Substitutions in a nanobody directed at a DUF1064 domain-containing protein

Target, from Alphaproteobacteria: MTQQRMSAAEYRAGKSKIEKPRKFRNEPIVVDGRRYASKREAAYCEELIQLEKAGRIGGLELQKRFPLLGPTGEVICVYVADAAFFDHEQGRLRVIDVKGAPETEAFKLKRKMMRVLKGIEVEVVR

Starting nanobody: QVKLEESGGGLVQAGGSLRLSCAASERTSSNYAMAWFRQAPGAEREFVAVISNIIDYTYYADSVKGRFTISRDNAKVTVYLQMNNLKREDTAVYFCAVARYSRASREAEKYDYWGQGTQVTVSS

Structure prediction before any mutation:
Amino acid sequence: MTQQRMSAAEYRAGKSKIEKPRKFRNEPIVVDGRRYASKREAAYCEELIQLEKAGRIGGLELQKRFPLLGPTGEVICVYVADAAFFDHEQGRLRVIDVKGAPETEAFKLKRKMMRVLKGIEVEVVR
Amino acid sequence: QVKLEESGGGLVQAGGSLRLSCAASERTSSNYAMAWFRQAPGAEREFVAVISNIIDYTYYADSVKGRFTISRDNAKVTVYLQMNNLKREDTAVYFCAVARYSRASREAEKYDYWGQGTQVTVSS
């Protein structure tokens, strides 16, 4: 008897269906005229808006674009952060990415480029 | 290598105003965060103000908020500190600081380049 492909758990269950890669499905949502890529992003960013109104953060920008440049000045790619703001309590610029799914390799690279090229540590919020 | 030159310090009566300037060498880029710190004799270096180049935002220490204004000249890497309604407690050496890679912060250790300082003395 030869073993089937699949994880150990799926193998023991005797599954015969084609195993698909699990895709994280983010449903876009609109809150007060603001478009978000997911409910998780909306919940976090809407709270940031309230924190700004309360004076806890300042200069809030959503969907902040960061062109990432090569040595000759050409744009290699663009990183888009979910939010950027100055945190009054921590006294520093913060750049936020809200993730409901595992980080893709492309995101990991962009995060490293942000640190190396911009000196910005992107904070991942789950 | 960035060289920073502060100017505009001096002696002023309490309630008066001064405007500090900090010019950076032409080797700096518009991607730098710029800040002012100050140090009174026998005290630790204290954050005064920062202007972010990433977001359109300025941030101030509570002790100077409403009296001081930080600004920058987009044509050159020059930062200013307009100081109004000066108090004796504002007497200090004022330092300009630059953080490479756009990292605005109130923490002095986050800044890569510093000026020599300019003395501000507020008399009664």
């Amino acid at each position: 008897m030869t073993q089937q492909r699949m994880s150990a758990a799926e193998y023991r269950a005797g599954k015969s269906k084609i195993e698909k890669p699990r895709k994280f499905r983010n449903e876009p949502i609109v809150v007060d005229g603001r478009r978000y890529a997911s409910k998780r992003e909306a919940a976090y960013c809407e709270e940031l808006i309230q924190l700004e109104k309360a004076g806890r953060i300042g200069g809030l920008e959503l969907q902040k674009r960061f062109p990432l440049l090569g040595p000759t000045g050409e744009v290699i790619c663009v990183y888009v952060a979910d939010a950027a703001f100055f945190d009054h309590e921590q006294g520093r610029l913060r750049v936020i990415d809200v993730k409901g799914a595992p980080e893709t390799e492309a995101f990991k690279l962009k995060r490293k480029m942000m640190r190396v090229l911009k000196g910005i540590e992107v904070e991942v919020v789950r | 290598q960035v060289k920073l030159e502060e100017s505009g310090g001096g002696l002023v009566q309490a309630g008066g105003s001064l405007r500090l300037s900090c010019a950076a060498s032409e080797r700096t880029s518009s991607n730098y965060a710029m800040a002012w710190f100050r140090q009174a004799p026998g005290a630790e270096r204290e954050f005064v103000a920062v202007i972010s180049n990433i977001i359109d935002y300025t941030y101030y220490a509570d002790s100077v908020k409403g009296r001081f204004t930080i600004s920058r000249d987009n044509a050159k890497v020059t930062v200013y500190l307009q100081m109004n309604n000066l108090k004796r407690e504002d007497t200090a050496v004022y330092f300009c600081a630059v953080a490479r890679y756009s990292r605005a912060s109130r923490e002095a250790e986050k800044y890569d380049y510093w000026g020599q300082g300019t003395q501000v003395t507020v008399s009664s």

The site combines the target's strand residues Lys64, Phe66, Phe86 and Leu93, loops around Gly59 and His88, and a helix end at Leu117 to Gly119. Initially the nanobody's CDR2 loop covers the strands and adjoining loops, while CDR3 reaches the helix end, Leu93 and the His88 loop. Numbering runs sequentially along each chain rather than following an antibody scheme.

All structures and binding outcomes here come from computer prediction, not experiment. Each candidate is compared with the parent sequence, the best design up to that point. Substitutions are always in the nanobody.

Candidate 1. What follows from Y59F in CDR2 together with R106G in CDR3? Prediction: the pair ranks lower, and the parent stays. Phe59 still lies against target Phe86 and His88, but lacks the hydroxyl to hydrogen-bond with the His88 backbone. Gly106 keeps a backbone bond to target Gly91 while losing arginine's bonds to the His88 and Glu89 backbone. Either polar loss could be responsible.

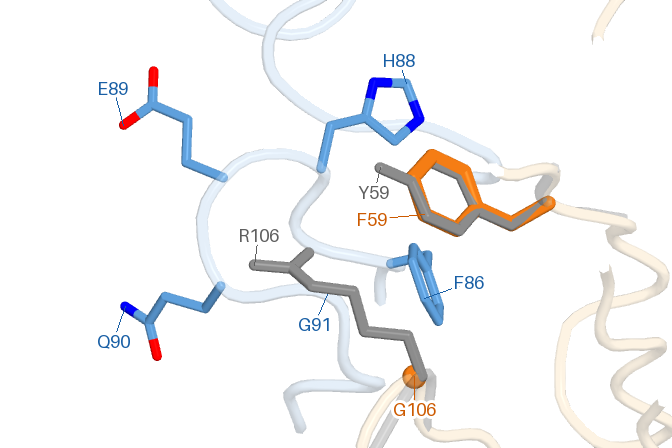
R106G and Y59F near target Phe86, His88, Glu89 and Gly91, with old side chains gray, new ones orange and target residues blue. These views use one predicted model apiece and draw its polar contacts as dashes; the description keeps to bonds found in a majority of the models.

Candidate 2. How does Y57Q in CDR2 fare? Prediction: it is far inferior by the score and is dropped. Tyr57 rests on target Gly58, Gly59, Phe86 and His88, and hydrogen-bonds to His88. With glutamine, no reliable binding arrangement emerges. The broad ring probably matters, since glycines expose flat backbone that a slim, flexible side chain covers poorly.

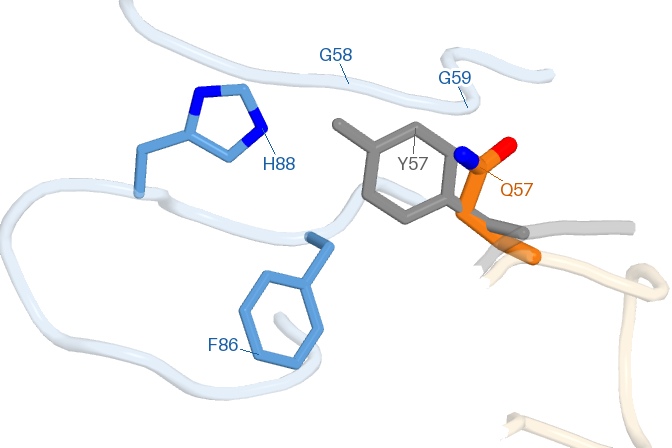
Y57Q, laid onto the earlier design's pose, with target Gly58, Gly59, Phe86 and His88.

Candidate 3. What is the effect of Y101F in CDR3? Prediction: the ranking is essentially unchanged, so the parent is retained. Both rings lie against target Leu117, Lys118 and Gly119. The tyrosine hydroxyl has no steady bonding partner there and appears dispensable.

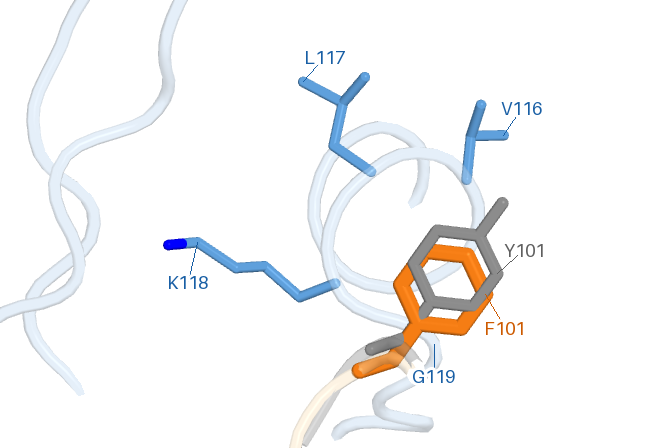
Y101F beside target Leu117, Lys118 and Gly119.

Candidate 4. What happens when CDR2 receives S52D and T58P? Prediction: the pair is expected to enhance affinity, and it becomes the parent sequence. Neither original residue touches the target consistently. Asp52 only grazes target Leu93, and Pro58 makes no lasting contact, so contacts do not explain the gain. Proline restricts the backbone and might steady the loop, but neither substitution is tested alone.

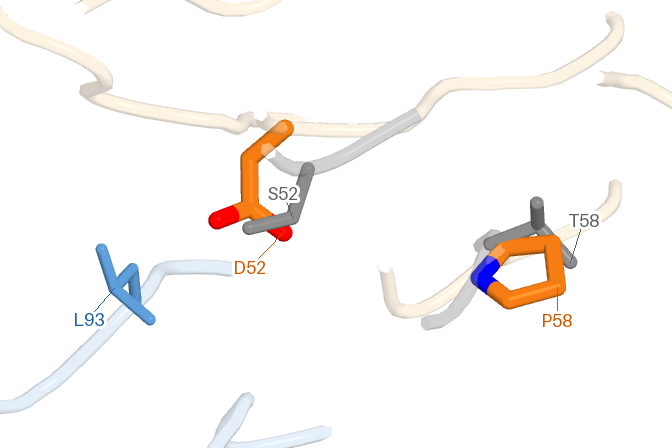
S52D and T58P with target Leu93.

Candidate 5. Where do A104D and R106Y, both in CDR3, leave the design? Prediction: it ranks lower, and both are discarded. Asp104 touches target Phe86 as alanine does, but places a charge beside a nonpolar ring. Tyr106 keeps a bond to the target's Glu89 backbone and lies along Gln90 and Gly91, yet loses the bond to the His88 backbone. Arginine, with several hydrogen-bond donors, may suit this loop better, though the aspartate could also explain the decline.

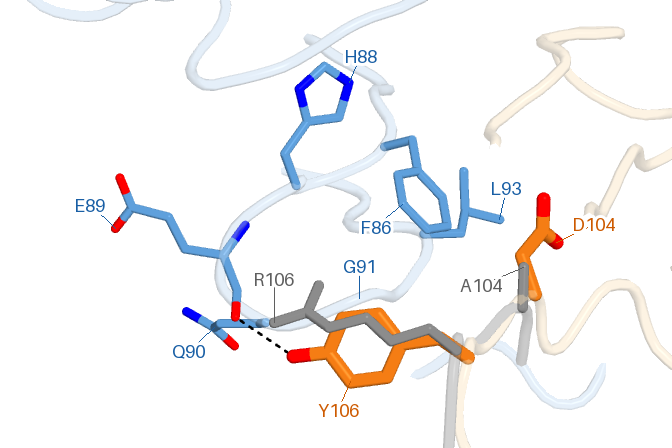
R106Y and A104D near target Phe86, His88, Glu89, Gln90 and Gly91.

Candidate 6. How does the design respond to N31K in CDR1 with I55F in CDR2? Prediction: a large reduction in affinity is expected, and the model cannot place the nanobody with confidence. In the parent, which stays, Asn31 touches target Lys118 and bonds to its backbone. Ile55 nestles among target Gly59, Glu61, Ala84, Phe85, Phe86 and Leu93. A lysine might repel Lys118, and a rigid ring might overfill the isoleucine's space.

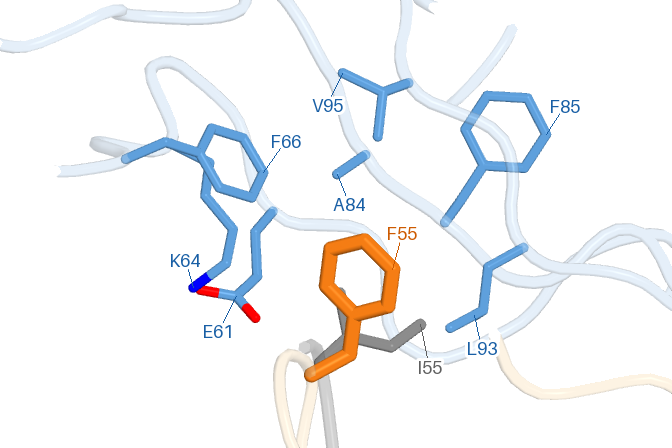
I55F among target Glu61, Ala84, Phe85 and Leu93.

Candidate 7. What does I54W do in CDR2? Prediction: it ranks far lower and is set aside. Ile54 bonds through its backbone to target Lys64 and fits against Phe66, Leu93 and Ile120. Tryptophan keeps the bond and the Phe66 and Ile120 contacts, but exchanges Leu93 for Lys118. Neighboring Ile55 also loses target Gly59 and Glu61, suggesting that the large ring shifts the loop.

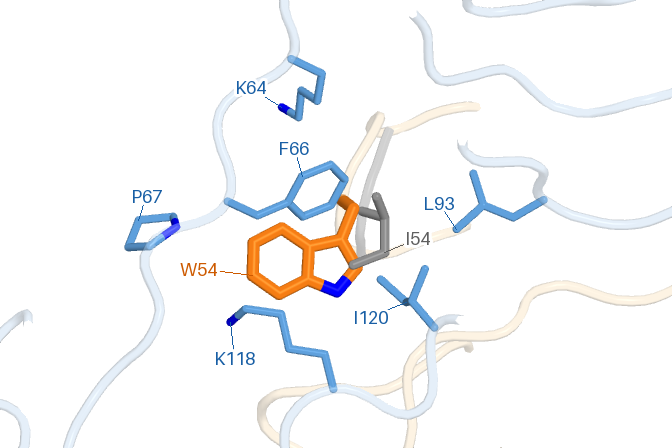
I54W with target Lys64, Phe66, Leu93, Lys118 and Ile120.

Candidate 8. What comes of combining N31F in CDR1 and A104P in CDR3? Prediction: the candidate is much inferior by the score, with no dependable pose, and the parent stands. Phenylalanine cannot reproduce a side-chain hydrogen bond from Asn31 to the target's Lys118 backbone. Proline, replacing an alanine that touches target Phe86, removes a backbone NH and may bend CDR3. Their separate effects are unknown.

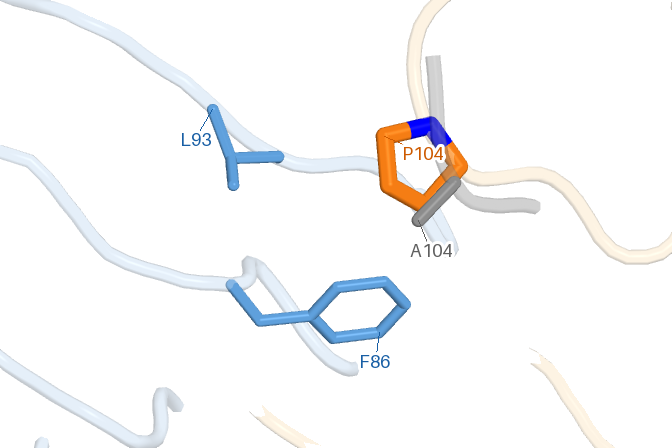
A104P beside target Phe86 and Leu93.

Candidate 9. How does Y59T in CDR2 compare? Prediction: it is expected to reduce affinity and is not kept. Tyr59 spans target Phe86 and His88, whereas the shorter threonine reaches only Phe86. Nanobody Ile55 also loses Phe86, and Arg106 loses its bond to the target's Glu89 backbone. The ring's reach seems to help seat this edge of the interface.

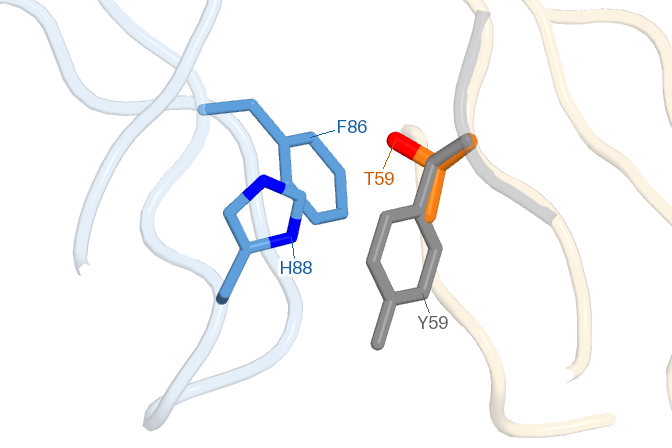
Y59T beside target Phe86 and His88.

Candidate 10. What results from I54R in CDR2 plus Y101S in CDR3? Prediction: the pair ranks far lower, yields no trustworthy complex and is dropped. Arginine would bring positive charge to the nonpolar patch of target Phe66, Leu93 and Ile120, close to Lys64 and Lys118. Serine offers less surface than Tyr101, which in this parent touches only target Gly119. Either change may contribute.

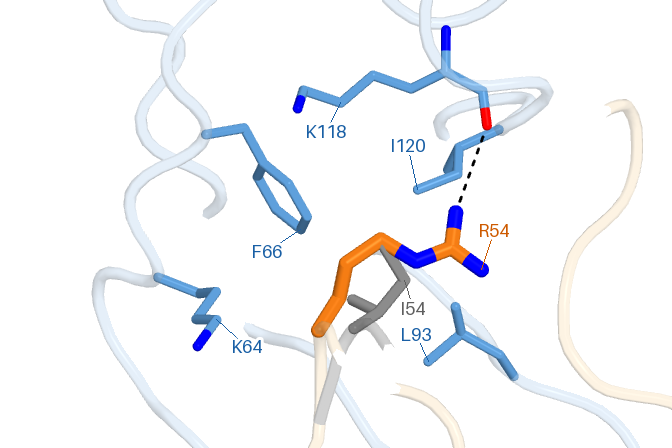
I54R with target Lys64, Phe66, Leu93, Lys118 and Ile120.

Candidate 11. What about I54V in CDR2 plus Y101P in CDR3? Prediction: this candidate is superior by the score and becomes the parent sequence. Valine preserves isoleucine's contacts, including the backbone bond to target Lys64. Pro101 touches target Ile120 as well as Gly119. Nanobody Arg100 now meets Gly119 and bonds to the target's Arg115 backbone, and Ser102 forms a backbone-to-backbone bond with Gly119, although Ile55 and Ala104 lose target Phe86. Proline may shape CDR3 to fit the helix end, but the credit belongs to the pair.

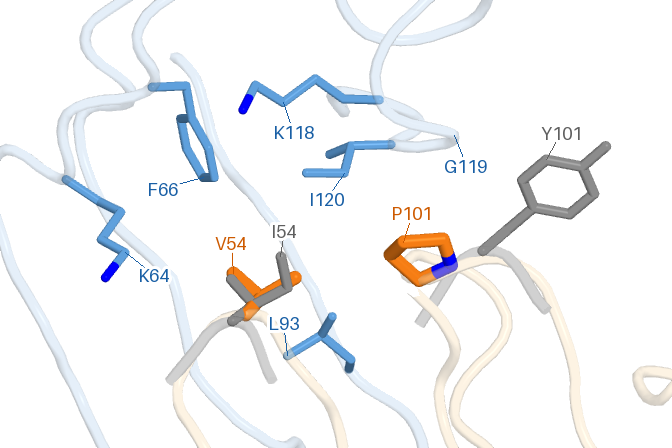
I54V and Y101P with target Phe66, Leu93, Gly119 and Ile120.

Candidate 12. What is the outcome of A104W in CDR3? Prediction: affinity is expected to fall sharply, so alanine stays. Ala104 makes a backbone-to-backbone bond with target Leu93. Tryptophan leans on Phe86 and Leu93 but loses that bond. Nanobody Val50 also leaves Phe86, and Arg100 loses target Arg115 and Gly119. The added bulk probably displaces its surroundings.

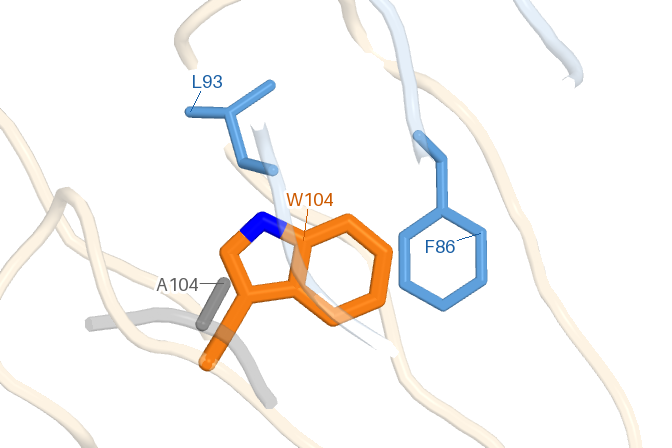
A104W beside target Phe86 and Leu93.

Candidate 13. How do V54Q and Y59N fare together in CDR2? Prediction: they rank much lower, and neither is adopted. Gln54 retains the backbone bond to target Lys64 but abandons Phe66, Leu93 and Ile120 for Lys118. Asn59 touches Phe86 and bonds to His88, yet no longer lies against it as tyrosine does. Other contacts rearrange, with nanobody Val50 losing Phe86 and Arg106 gaining it. Lost nonpolar contact is a plausible cause.

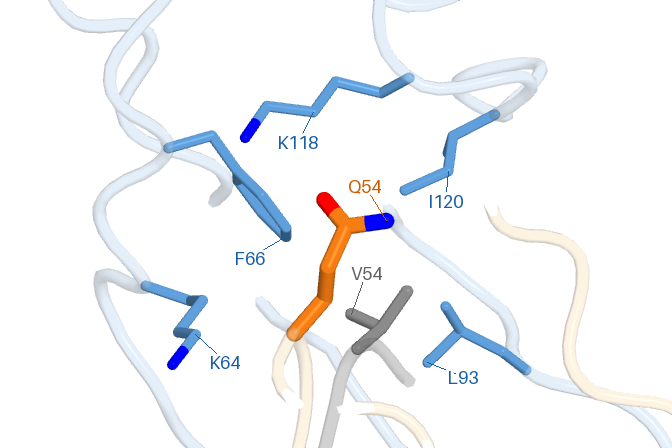
V54Q with target Lys64, Phe66, Leu93, Lys118 and Ile120.

Candidate 14. What does A99G do near the start of CDR3? Prediction: it ranks higher and is carried forward as the parent sequence. Neither residue has a steady target contact. In CDR1, however, Ser30 and Asn31 gain hydrogen bonds to target Lys118, and Asn31 settles against it. Meanwhile Ile55 loses target Ala84, and the bonds from Arg100 to Arg115 and Ala104 to Leu93 disappear. Glycine's small size and flexibility may let the loops reposition.

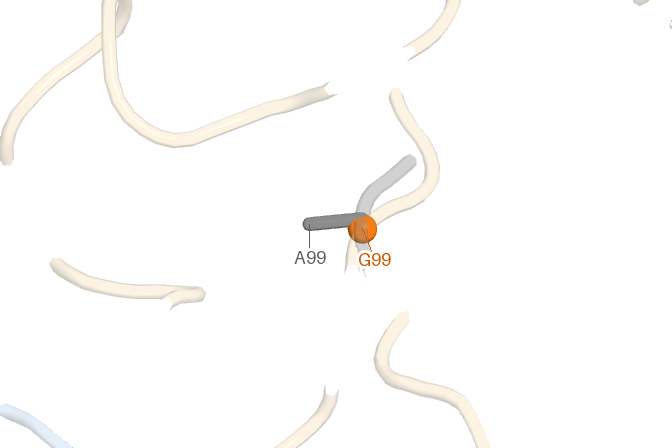
A99G, with no target residue close enough to be drawn.

Candidate 15. What follows from V54E in CDR2 and S102Q in CDR3? Prediction: the pair is far inferior by the score and is discarded. Glu54 keeps valine's contacts and adds a salt bridge to target Lys118. Gln102 still contacts target Ile120 and Glu121 and now bonds to the Leu93 backbone, but loses serine's backbone bond to Gly119. Nanobody Ser30 loses its bonds to target Leu117 and Lys118. The salt bridge apparently cannot offset these losses or the likely cost of charge on a nonpolar patch.

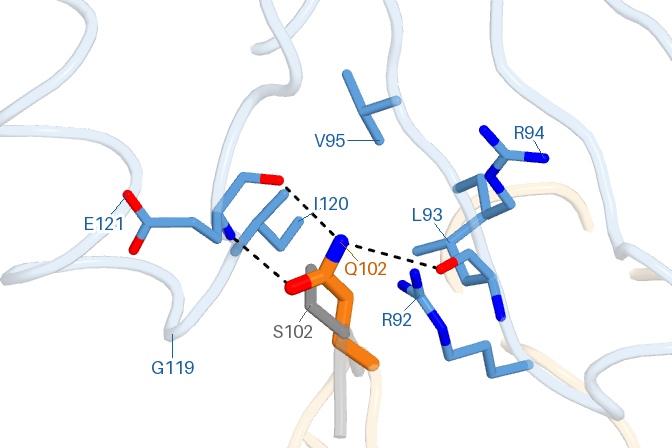
S102Q with target Leu93, Gly119, Ile120 and Glu121.

Candidate 16. What happens with S30R in CDR1 and Y57L in CDR2? Prediction: a large drop in affinity is expected, and the parent remains. Ser30 bonds to target Leu117 and Lys118, while arginine finds no steady contact. Leu57 touches target Gly59, Phe85 and Phe86 but gives up tyrosine's hold on Gly58 and His88. Nanobody Val54 also loses target Lys64 and Leu93, and a new salt bridge from Arg100 to target Glu121 does not compensate. Either substitution could drive the decline.

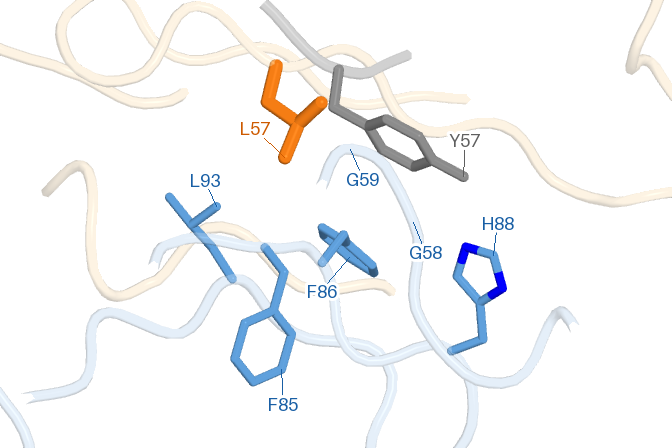
Y57L with target Gly58, Gly59, Phe85, Phe86 and His88.

The best design is candidate 14, carrying S52D, I54V, T58P, A99G and Y101P. It ranks far higher than the start, and its interface is predicted with confidence.

Final nanobody: QVKLEESGGGLVQAGGSLRLSCAASERTSSNYAMAWFRQAPGAEREFVAVIDNVIDYPYYADSVKGRFTISRDNAKVTVYLQMNNLKREDTAVYFCAVGRPSRASREAEKYDYWGQGTQVTVSS

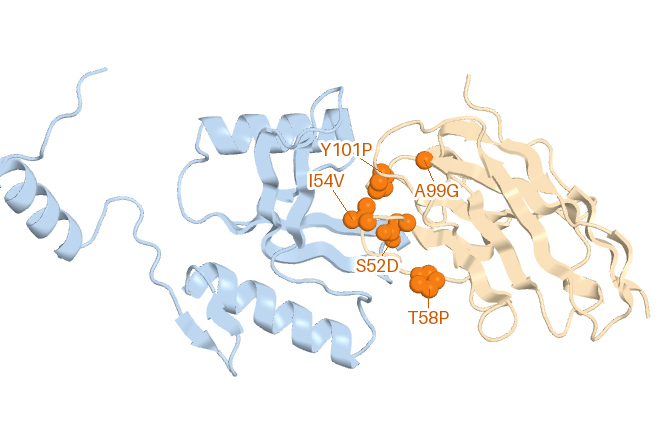
The whole final complex, with the target pale blue, the nanobody pale orange and side chains that differ from the start as orange spheres.

The predictions favor a compact, nonpolar side chain at nanobody position 54, valine or isoleucine, against target Phe66, Leu93 and Ile120, with Ile55 alongside. They favor tyrosine rings at 57 and 59 to cover target Phe86 and His88. Elsewhere the favored contacts are largely hydrogen bonds: Arg106 to the backbone of the target's His88 loop, Ser30 and Asn31 to the helix end, and Ser102 to the Gly119 and Glu121 backbone. Support for positions 30, 31, 55, 102 and 106 comes only from contacts and paired substitutions.

The top-ranked design also has Pro101 against target Gly119 and Ile120, and Asp52, Pro58 and Gly99, which probably act through loop shape. Among the retained substitutions, only A99G is shown to help alone. The predictions argue against bulk at 54 or 104 and against removing the ring at 57 or 59. Polar or charged residues at 54 also appear unfavorable, though each is tested alongside another change.